Target, a bacterial MIP18 family-like domain-containing protein (the sequence may be one domain of it): MADIEKIKQSLKEVIDPEIGMNVVDLNMIKDIEITNDVVKVKMVLTVPGCPLAAFLKEEVKRKTEEVSEGKKVTVEMLDEKWVPPNF

Starting binder, a 118-residue nanobody: QVQLVESGGGLVQAGGSLRLSCAASRSIDGFLYIGWYRQAPGKQRELVADIYRYGGIEYADSVKGRFTIARDNAKNTAYLQMNSLKPEDTAVYYCNAVRIGDRIELLWGQGTQVTVSS

Backbone model:
């Protein structure tokens, strides 16, 4: 069974190229929804128009797939301003 | 400790112009972005404009075409040129930035009042 904690742990391996920290610690992963057939990950970018956005999206998708037990994974990029994490 | 100091606010008639400045006490080269939010009485603080270190710029829809943001890294200062001002632009304007150093720092200025009379 896929679960949110395993997905978050896997996503800590994905590094934001603008800041050099992982996307989970940067508060870039806004929601993870798991159904019987699908895992949906919702995220924000730290910089609007980042040229590496497609690469980052694909890395999030790939790392989520590694722990999602064959479920289809979709990644949605939210159109909202990134809020830095609390320290 | 990095400080942001706004200047250039004031009272102006509708249709007029103001230029806000935000001076940083340290180099702005390390800032991911610098810009402005505003807050009118009884309303939530909203993004007005920001400029990212790689050149990307965001504007609120309500100010596009009237406001221009720029920065001068040599002077460690960001500027907001506000043209064709409307009474709806009346608010306290806050300089805001995120600095990337040993840690991520979210920075706010003290705010400057802009009042647009009809």
């Amino acid at each position: 069974m896929a679960d949110i904690e395993k997905i978050k742990q896997s996503l800590k391996e994905v590094i934001d190229p603008e800041i050099g920290m992982n996307v989970v610690d940067l508060n870039m992963i806004k929601d993870i929804e798991i159904t019987n057939d699908v895992v949906k990950v919702k995220m924000v970018l730290t910089v609007p128009g980042c040229p590496l956005a497609a690469f980052l999206k694909e890395e999030v998708k790939r790392k989520t797939e590694e722990v999602s037990e064959g479920k289809k994974v979709t990644v949605e990029m939210l159109d909202e301003k990134w809020v830095p994490p609390n320290f | 400790q990095v400080q942001l100091v706004e200047s250039g606010g004031g009272l102006v008639q509708a249709g007029g112009s103001l230029r806000l400045s935000c001076a940083a006490s340290r180099s702005i080269d390390g800032f991911l972005y610098i810009g402005w939010y505003r807050q009118a009485p009884g309303k939530q603080r909203e993004l007005v404009a920001d400029i990212y270190r790689y050149g990307g710029i965001e504007y609120a829809d309500s100010v596009k075409g009237r406001f221009t943001i720029a920065r001068d890294n040599a002077k460690n200062t960001a500027y907001l040129q506000m043209n064709s001002l409307k009474p709806e632009d009346t608010a306290v304007y806050y300089c805001n930035a995120v600095r990337i150093g040993d840690r991520i720092e979210l920075l706010w200025g003290q705010g400057t009042q802009v009042t647009v009379s009809s």

The site lay mostly on target loops: E18, I19 and M21; T46 to P48 and P51; and K81, W82, P84, P85 and F87, with the helical L26 nearby. At the start, the nanobody's CDR1 and CDR2 met target E18, V47, P48, K81 and W82, while CDR3 lay against target I19, M21 and the C-terminal tail. Numbering runs sequentially along each chain rather than by an antibody scheme, and all mutations are in the binder. Structures and effects on binding were computed, and none was tested experimentally. Each mutant was compared with the working design, the best one up to that point.

Y52F with I100P was predicted to impair binding. In CDR2, Y52 had lain against target V47 and P48 and hydrogen-bonded to K81; phenylalanine, lacking the hydroxyl, kept only P48. In CDR3, proline merely grazed target E18 and I19, where isoleucine had rested on I19. Framework Y37 picked up a hydrogen bond to target K81, but apparently did not compensate.

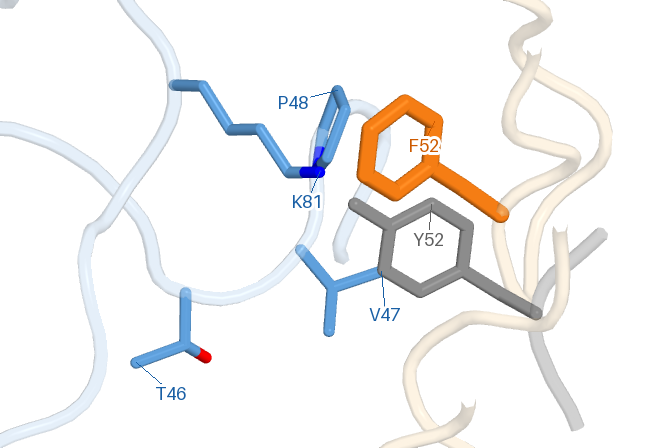
Y52F near target V47, P48 and K81, with the old side chain gray, the new one orange and target residues blue. The close-ups each come from a single predicted structure, whose polar contacts are dashed; a bond that most other predictions lack is treated as absent in the text.

E58L with I100F ranked worse. Leucine gave up the salt bridge from CDR2 residue E58 to target K81, along with its contact with P48, and binder Y52 lost its hydrogen bond to K81. F100 reached beyond target I19 to M21 and L26, but wider hydrophobic contact did not make the pair an improvement.

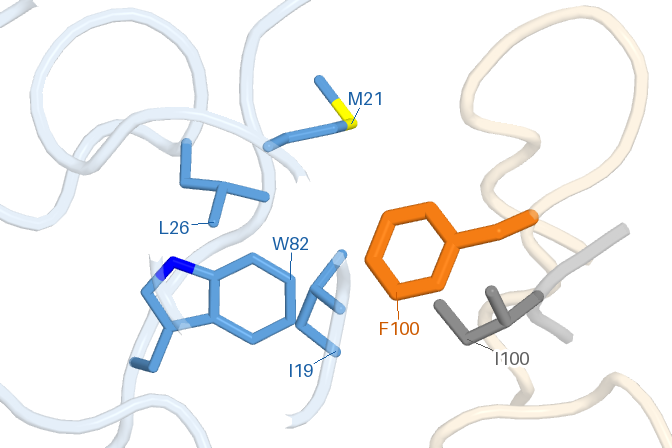
I100F near target I19, M21 and L26.

With L32I and V98W, predicted affinity decreased sharply, and the complex could not be placed with confidence. L32 in CDR1 had sat against target V47 and W82, and V98 in CDR3 against P84. Branching closer to the backbone at 32, or a bulky indole at 98, may have spoiled that fit.

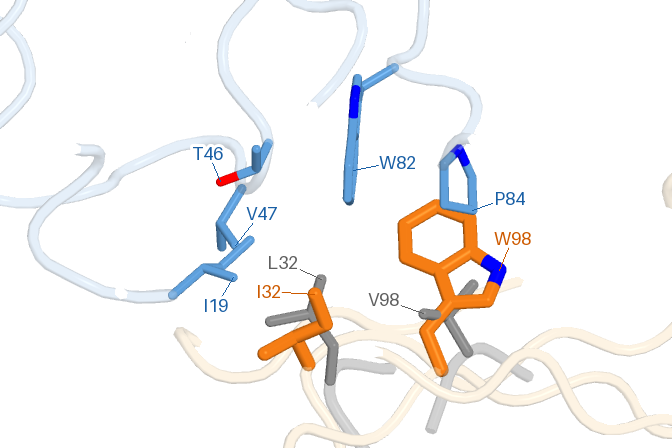
L32I and V98W near target V47, W82 and P84.

Y54I left predicted affinity about unchanged. This CDR2 side chain shifted from target E18 to V47, a reasonable partner for isoleucine, and binder R53 gained a salt bridge to E18. The exchange seemed roughly even, and the mutant was not kept.

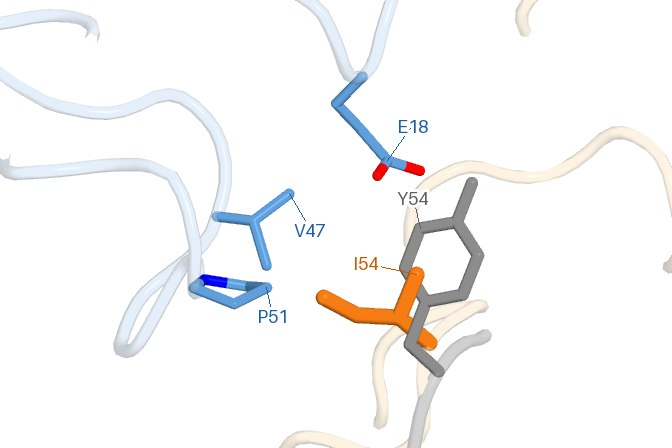
Y54I near target E18, V47 and P51.

Y54I combined with E58V was predicted to improve binding, and this mutant became the working design. I54 now touched both target E18 and V47. V58 stayed against target P48 but gave up the salt bridge to K81, and the hydrogen bond from binder Y52 to K81 also disappeared. Since Y54I alone had been neutral, the gain probably came from E58V or from the pairing. A compact nonpolar side chain may suit the proline ring, with binder D50 still available to balance the lysine's charge.

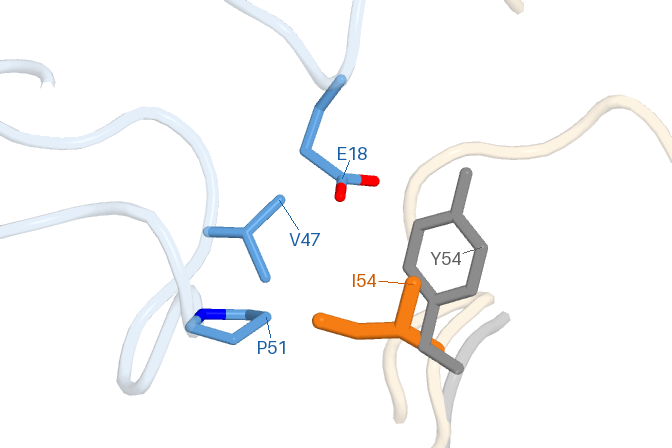
Y54I near target E18, V47 and P51, in the mutant that also carried E58V.

The Y52D, R53Y mutant was less likely to bind, by the model. Aspartate kept target V47 but lost P48, as did binder V58. Y53 hydrogen-bonded to target E18 and touched V47, in place of the arginine's bond to the E18 backbone. Binder Y33 moved from target K81 to T46, V47 and W82. Uncovering the proline and putting a charge beside the valine were plausible costs.

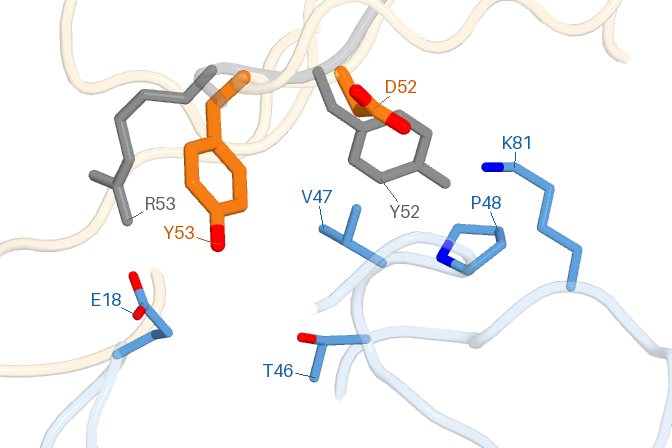
Y52D and R53Y near target E18, V47 and P48.

D50N with V98N ranked far worse, with no reliable binding mode. D50 in CDR2 had formed the remaining salt bridge to target K81, which a neutral amide cannot do. V98 had by then been resting on target W82 and P84, rings poorly matched to polar asparagine. Either change could have been responsible.

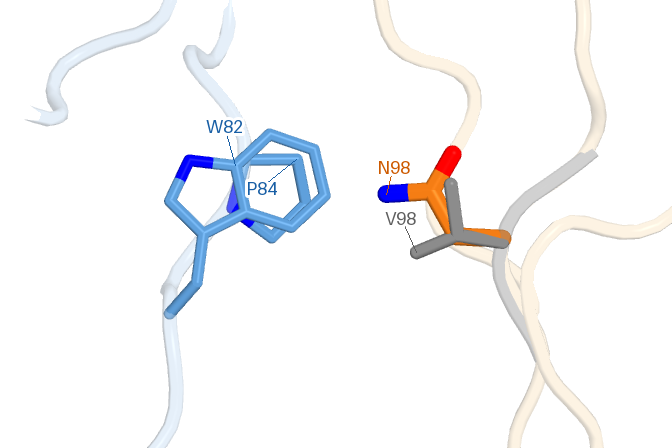
V98N near target W82 and P84, with the mutant laid onto the earlier design's pose.

Y52K with N96I was predicted to impair binding severely, and the nanobody's placement became uncertain. Lysine replaced the ring covering target V47 and P48, and may have brought a positive charge too close to K81. N96 in CDR3 had only brushed target K81, but isoleucine would have removed a polar group near that charge.

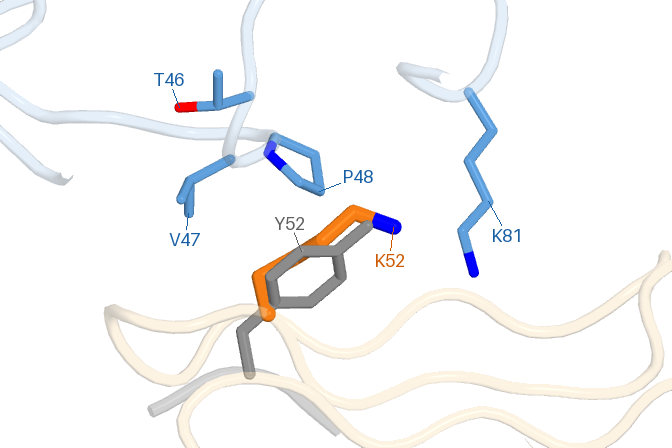
Y52K near target V47, P48 and K81, with the mutant laid onto the earlier design's pose.

I100Y alone caused a large decrease in predicted affinity. Tyrosine still touched target I19, as isoleucine had, while binder L32 lost target V47. So small a change in contacts did not explain the size of the drop, although a larger, hydroxyl-bearing ring might fit this hydrophobic spot poorly.

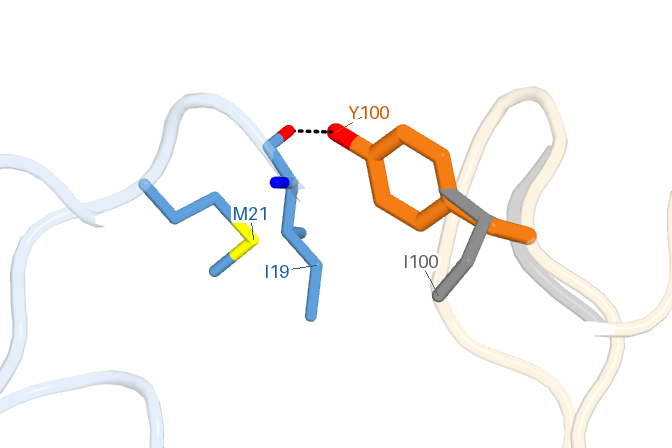
I100Y near target I19 and M21.

I54V ranked about level with the working design and was not adopted. The shorter valine scarcely reached target E18 and V47, and binder V58 slipped off target P48. Together with the neutral Y54I result, this suggested that close packing at 54 contributed little on its own.

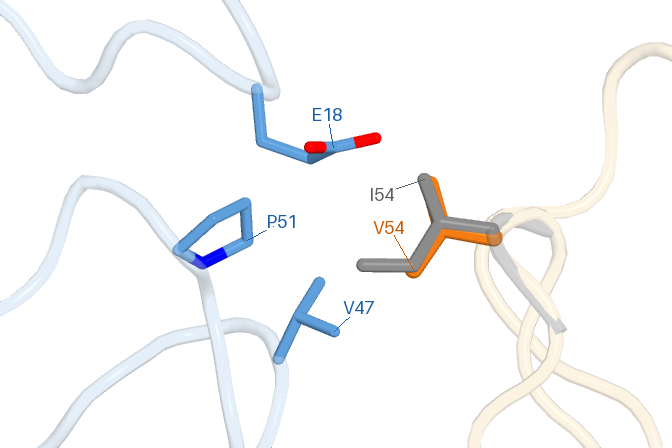
I54V near target E18, V47 and P51.

G56V increased predicted affinity and was carried into the working design. This CDR2 glycine had made no stable contact, whereas valine joined binder Y52 and V58 against target P48. Covering more of the proline with a small hydrophobic group was the likely benefit, even though binder I104 lost its contact with target P85.

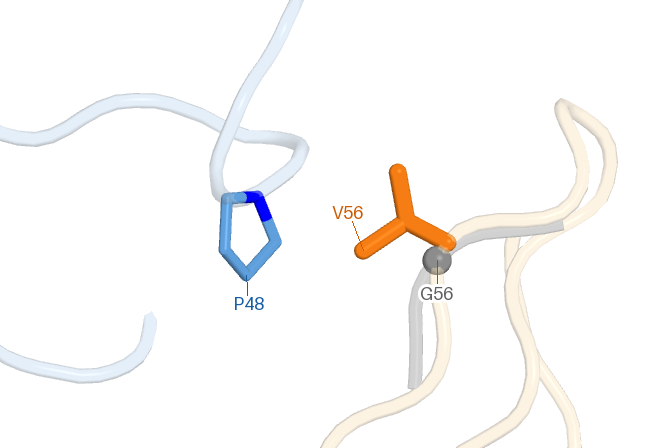
G56V near target P48.

V98W with I104V made binding much less likely in the model, which found no convincing pose. Tryptophan again may have crowded target W82 and P84. I104 in CDR3 had lain against target M21, and shortening it could have loosened that contact as well.

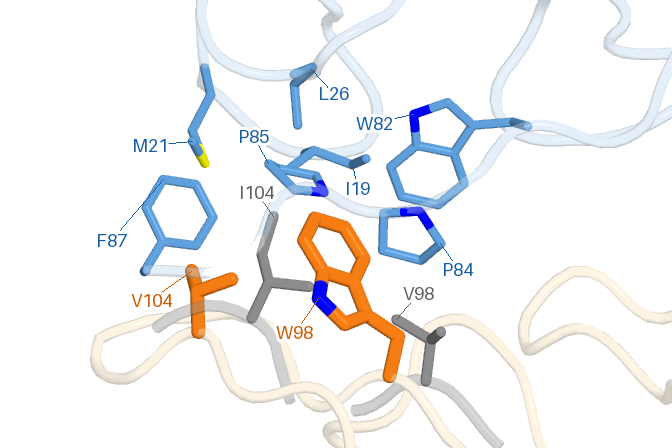
V98W and I104V near target M21, W82 and P84.

V58E with L106E was predicted to impair binding. The restored E58 touched target P48 without regaining its salt bridge, and CDR3 residue 106 moved from target F87 to P84. Binder Y52 took over the hydrogen bond to target K81 from Y37, and I54 lost target E18. Both mutations put charges against nonpolar surfaces, a probable cost that could not be divided between them.

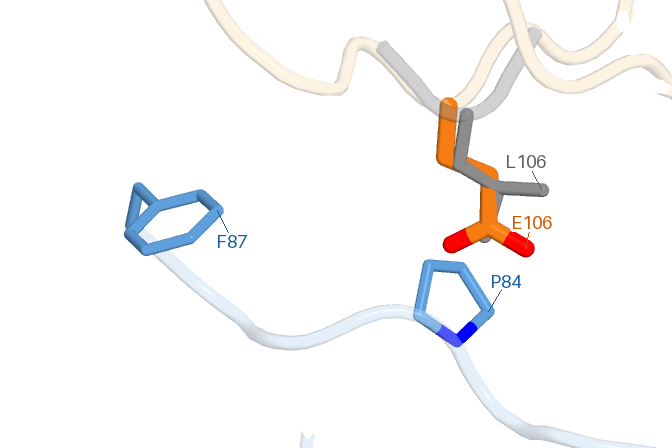
L106E near target P84 and F87.

For Y52R with R53K, predicted affinity fell steeply and no dependable complex emerged. Arginine put a flexible, positive side chain where tyrosine had covered target V47 and P48, near K81. Lysine kept the charge at 53 but lacked the guanidinium group, which may have mattered for the hydrogen bond to the target E18 backbone.

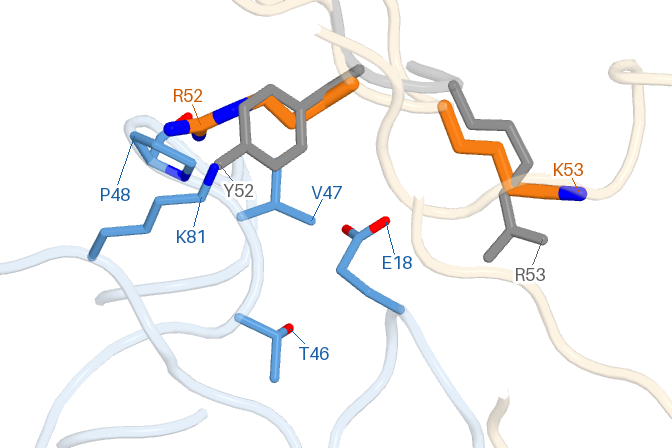
Y52R and R53K near target E18, V47, P48 and K81, with the mutant laid onto the earlier design's pose.

L32T with Y52V ranked much worse and left the binding mode unresolved. Both original residues had touched target V47, with L32 also on W82 and Y52 on P48. Shrinking the two together probably left the middle of the interface underfilled.

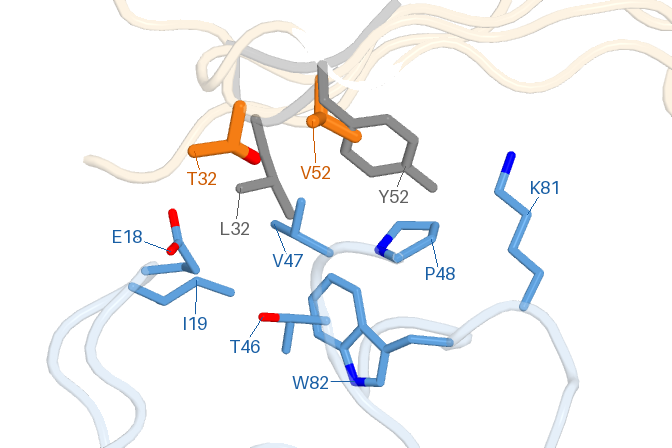
L32T and Y52V near target V47, P48 and W82, with the mutant laid onto the earlier design's pose.

Y33R with V98W was far less likely to bind, by the model, and had no trustworthy pose. Y33 in CDR1 had lain along target K81, where arginine would face a like charge. Every mutant containing V98W lost its pose, consistent with limited room beside target W82 and P84, though that mutation was never tried alone.

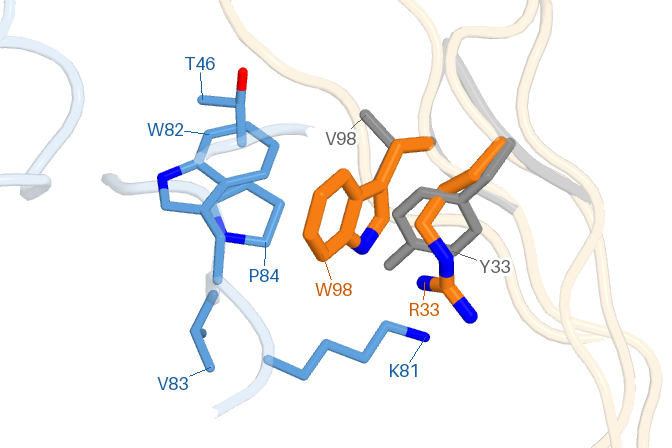
V98W and Y33R near target K81, W82 and P84, with the mutant laid onto the earlier design's pose.

The best design overall carried Y54I, G56V and E58V, all in CDR2. It ranked far better than the start, and its predicted interface was moderately confident.

Final sequence: QVQLVESGGGLVQAGGSLRLSCAASRSIDGFLYIGWYRQAPGKQRELVADIYRIGVIVYADSVKGRFTIARDNAKNTAYLQMNSLKPEDTAVYYCNAVRIGDRIELLWGQGTQVTVSS

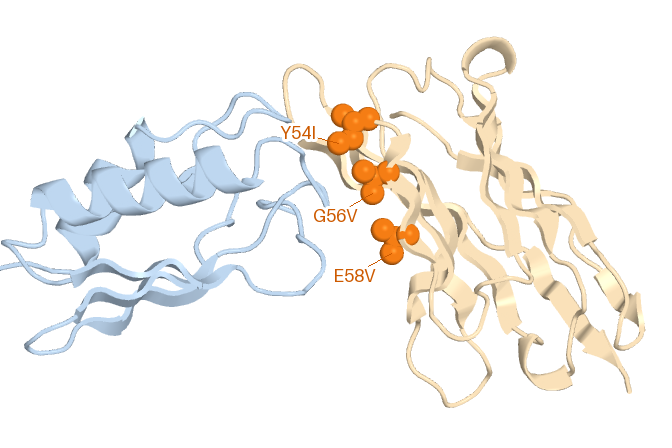
The final complex, with the target pale blue, the binder pale orange and side chains that differ from the start as orange spheres.

The predictions favored hydrophobic cover over target V47 and P48: binder L32 and Y52, supported by valines at 56 and 58, with some latitude at 54. Around target K81 they favored keeping acidic D50, with Y33 alongside and Y37 as a hydrogen-bond partner, while the salt bridge from E58 was dispensable. Binder R53 held the target E18 backbone. In CDR3, the favored design kept aliphatic residues: V98 on target W82 and P84, I100 on I19, I104 on M21 and L106 on F87.

The clearest single mutation to avoid was I100Y. Paired mutations also argued, less directly, against replacing Y52, adding bulk or polarity at 98, putting positive charges near target K81, and putting acids against the target's nonpolar patches.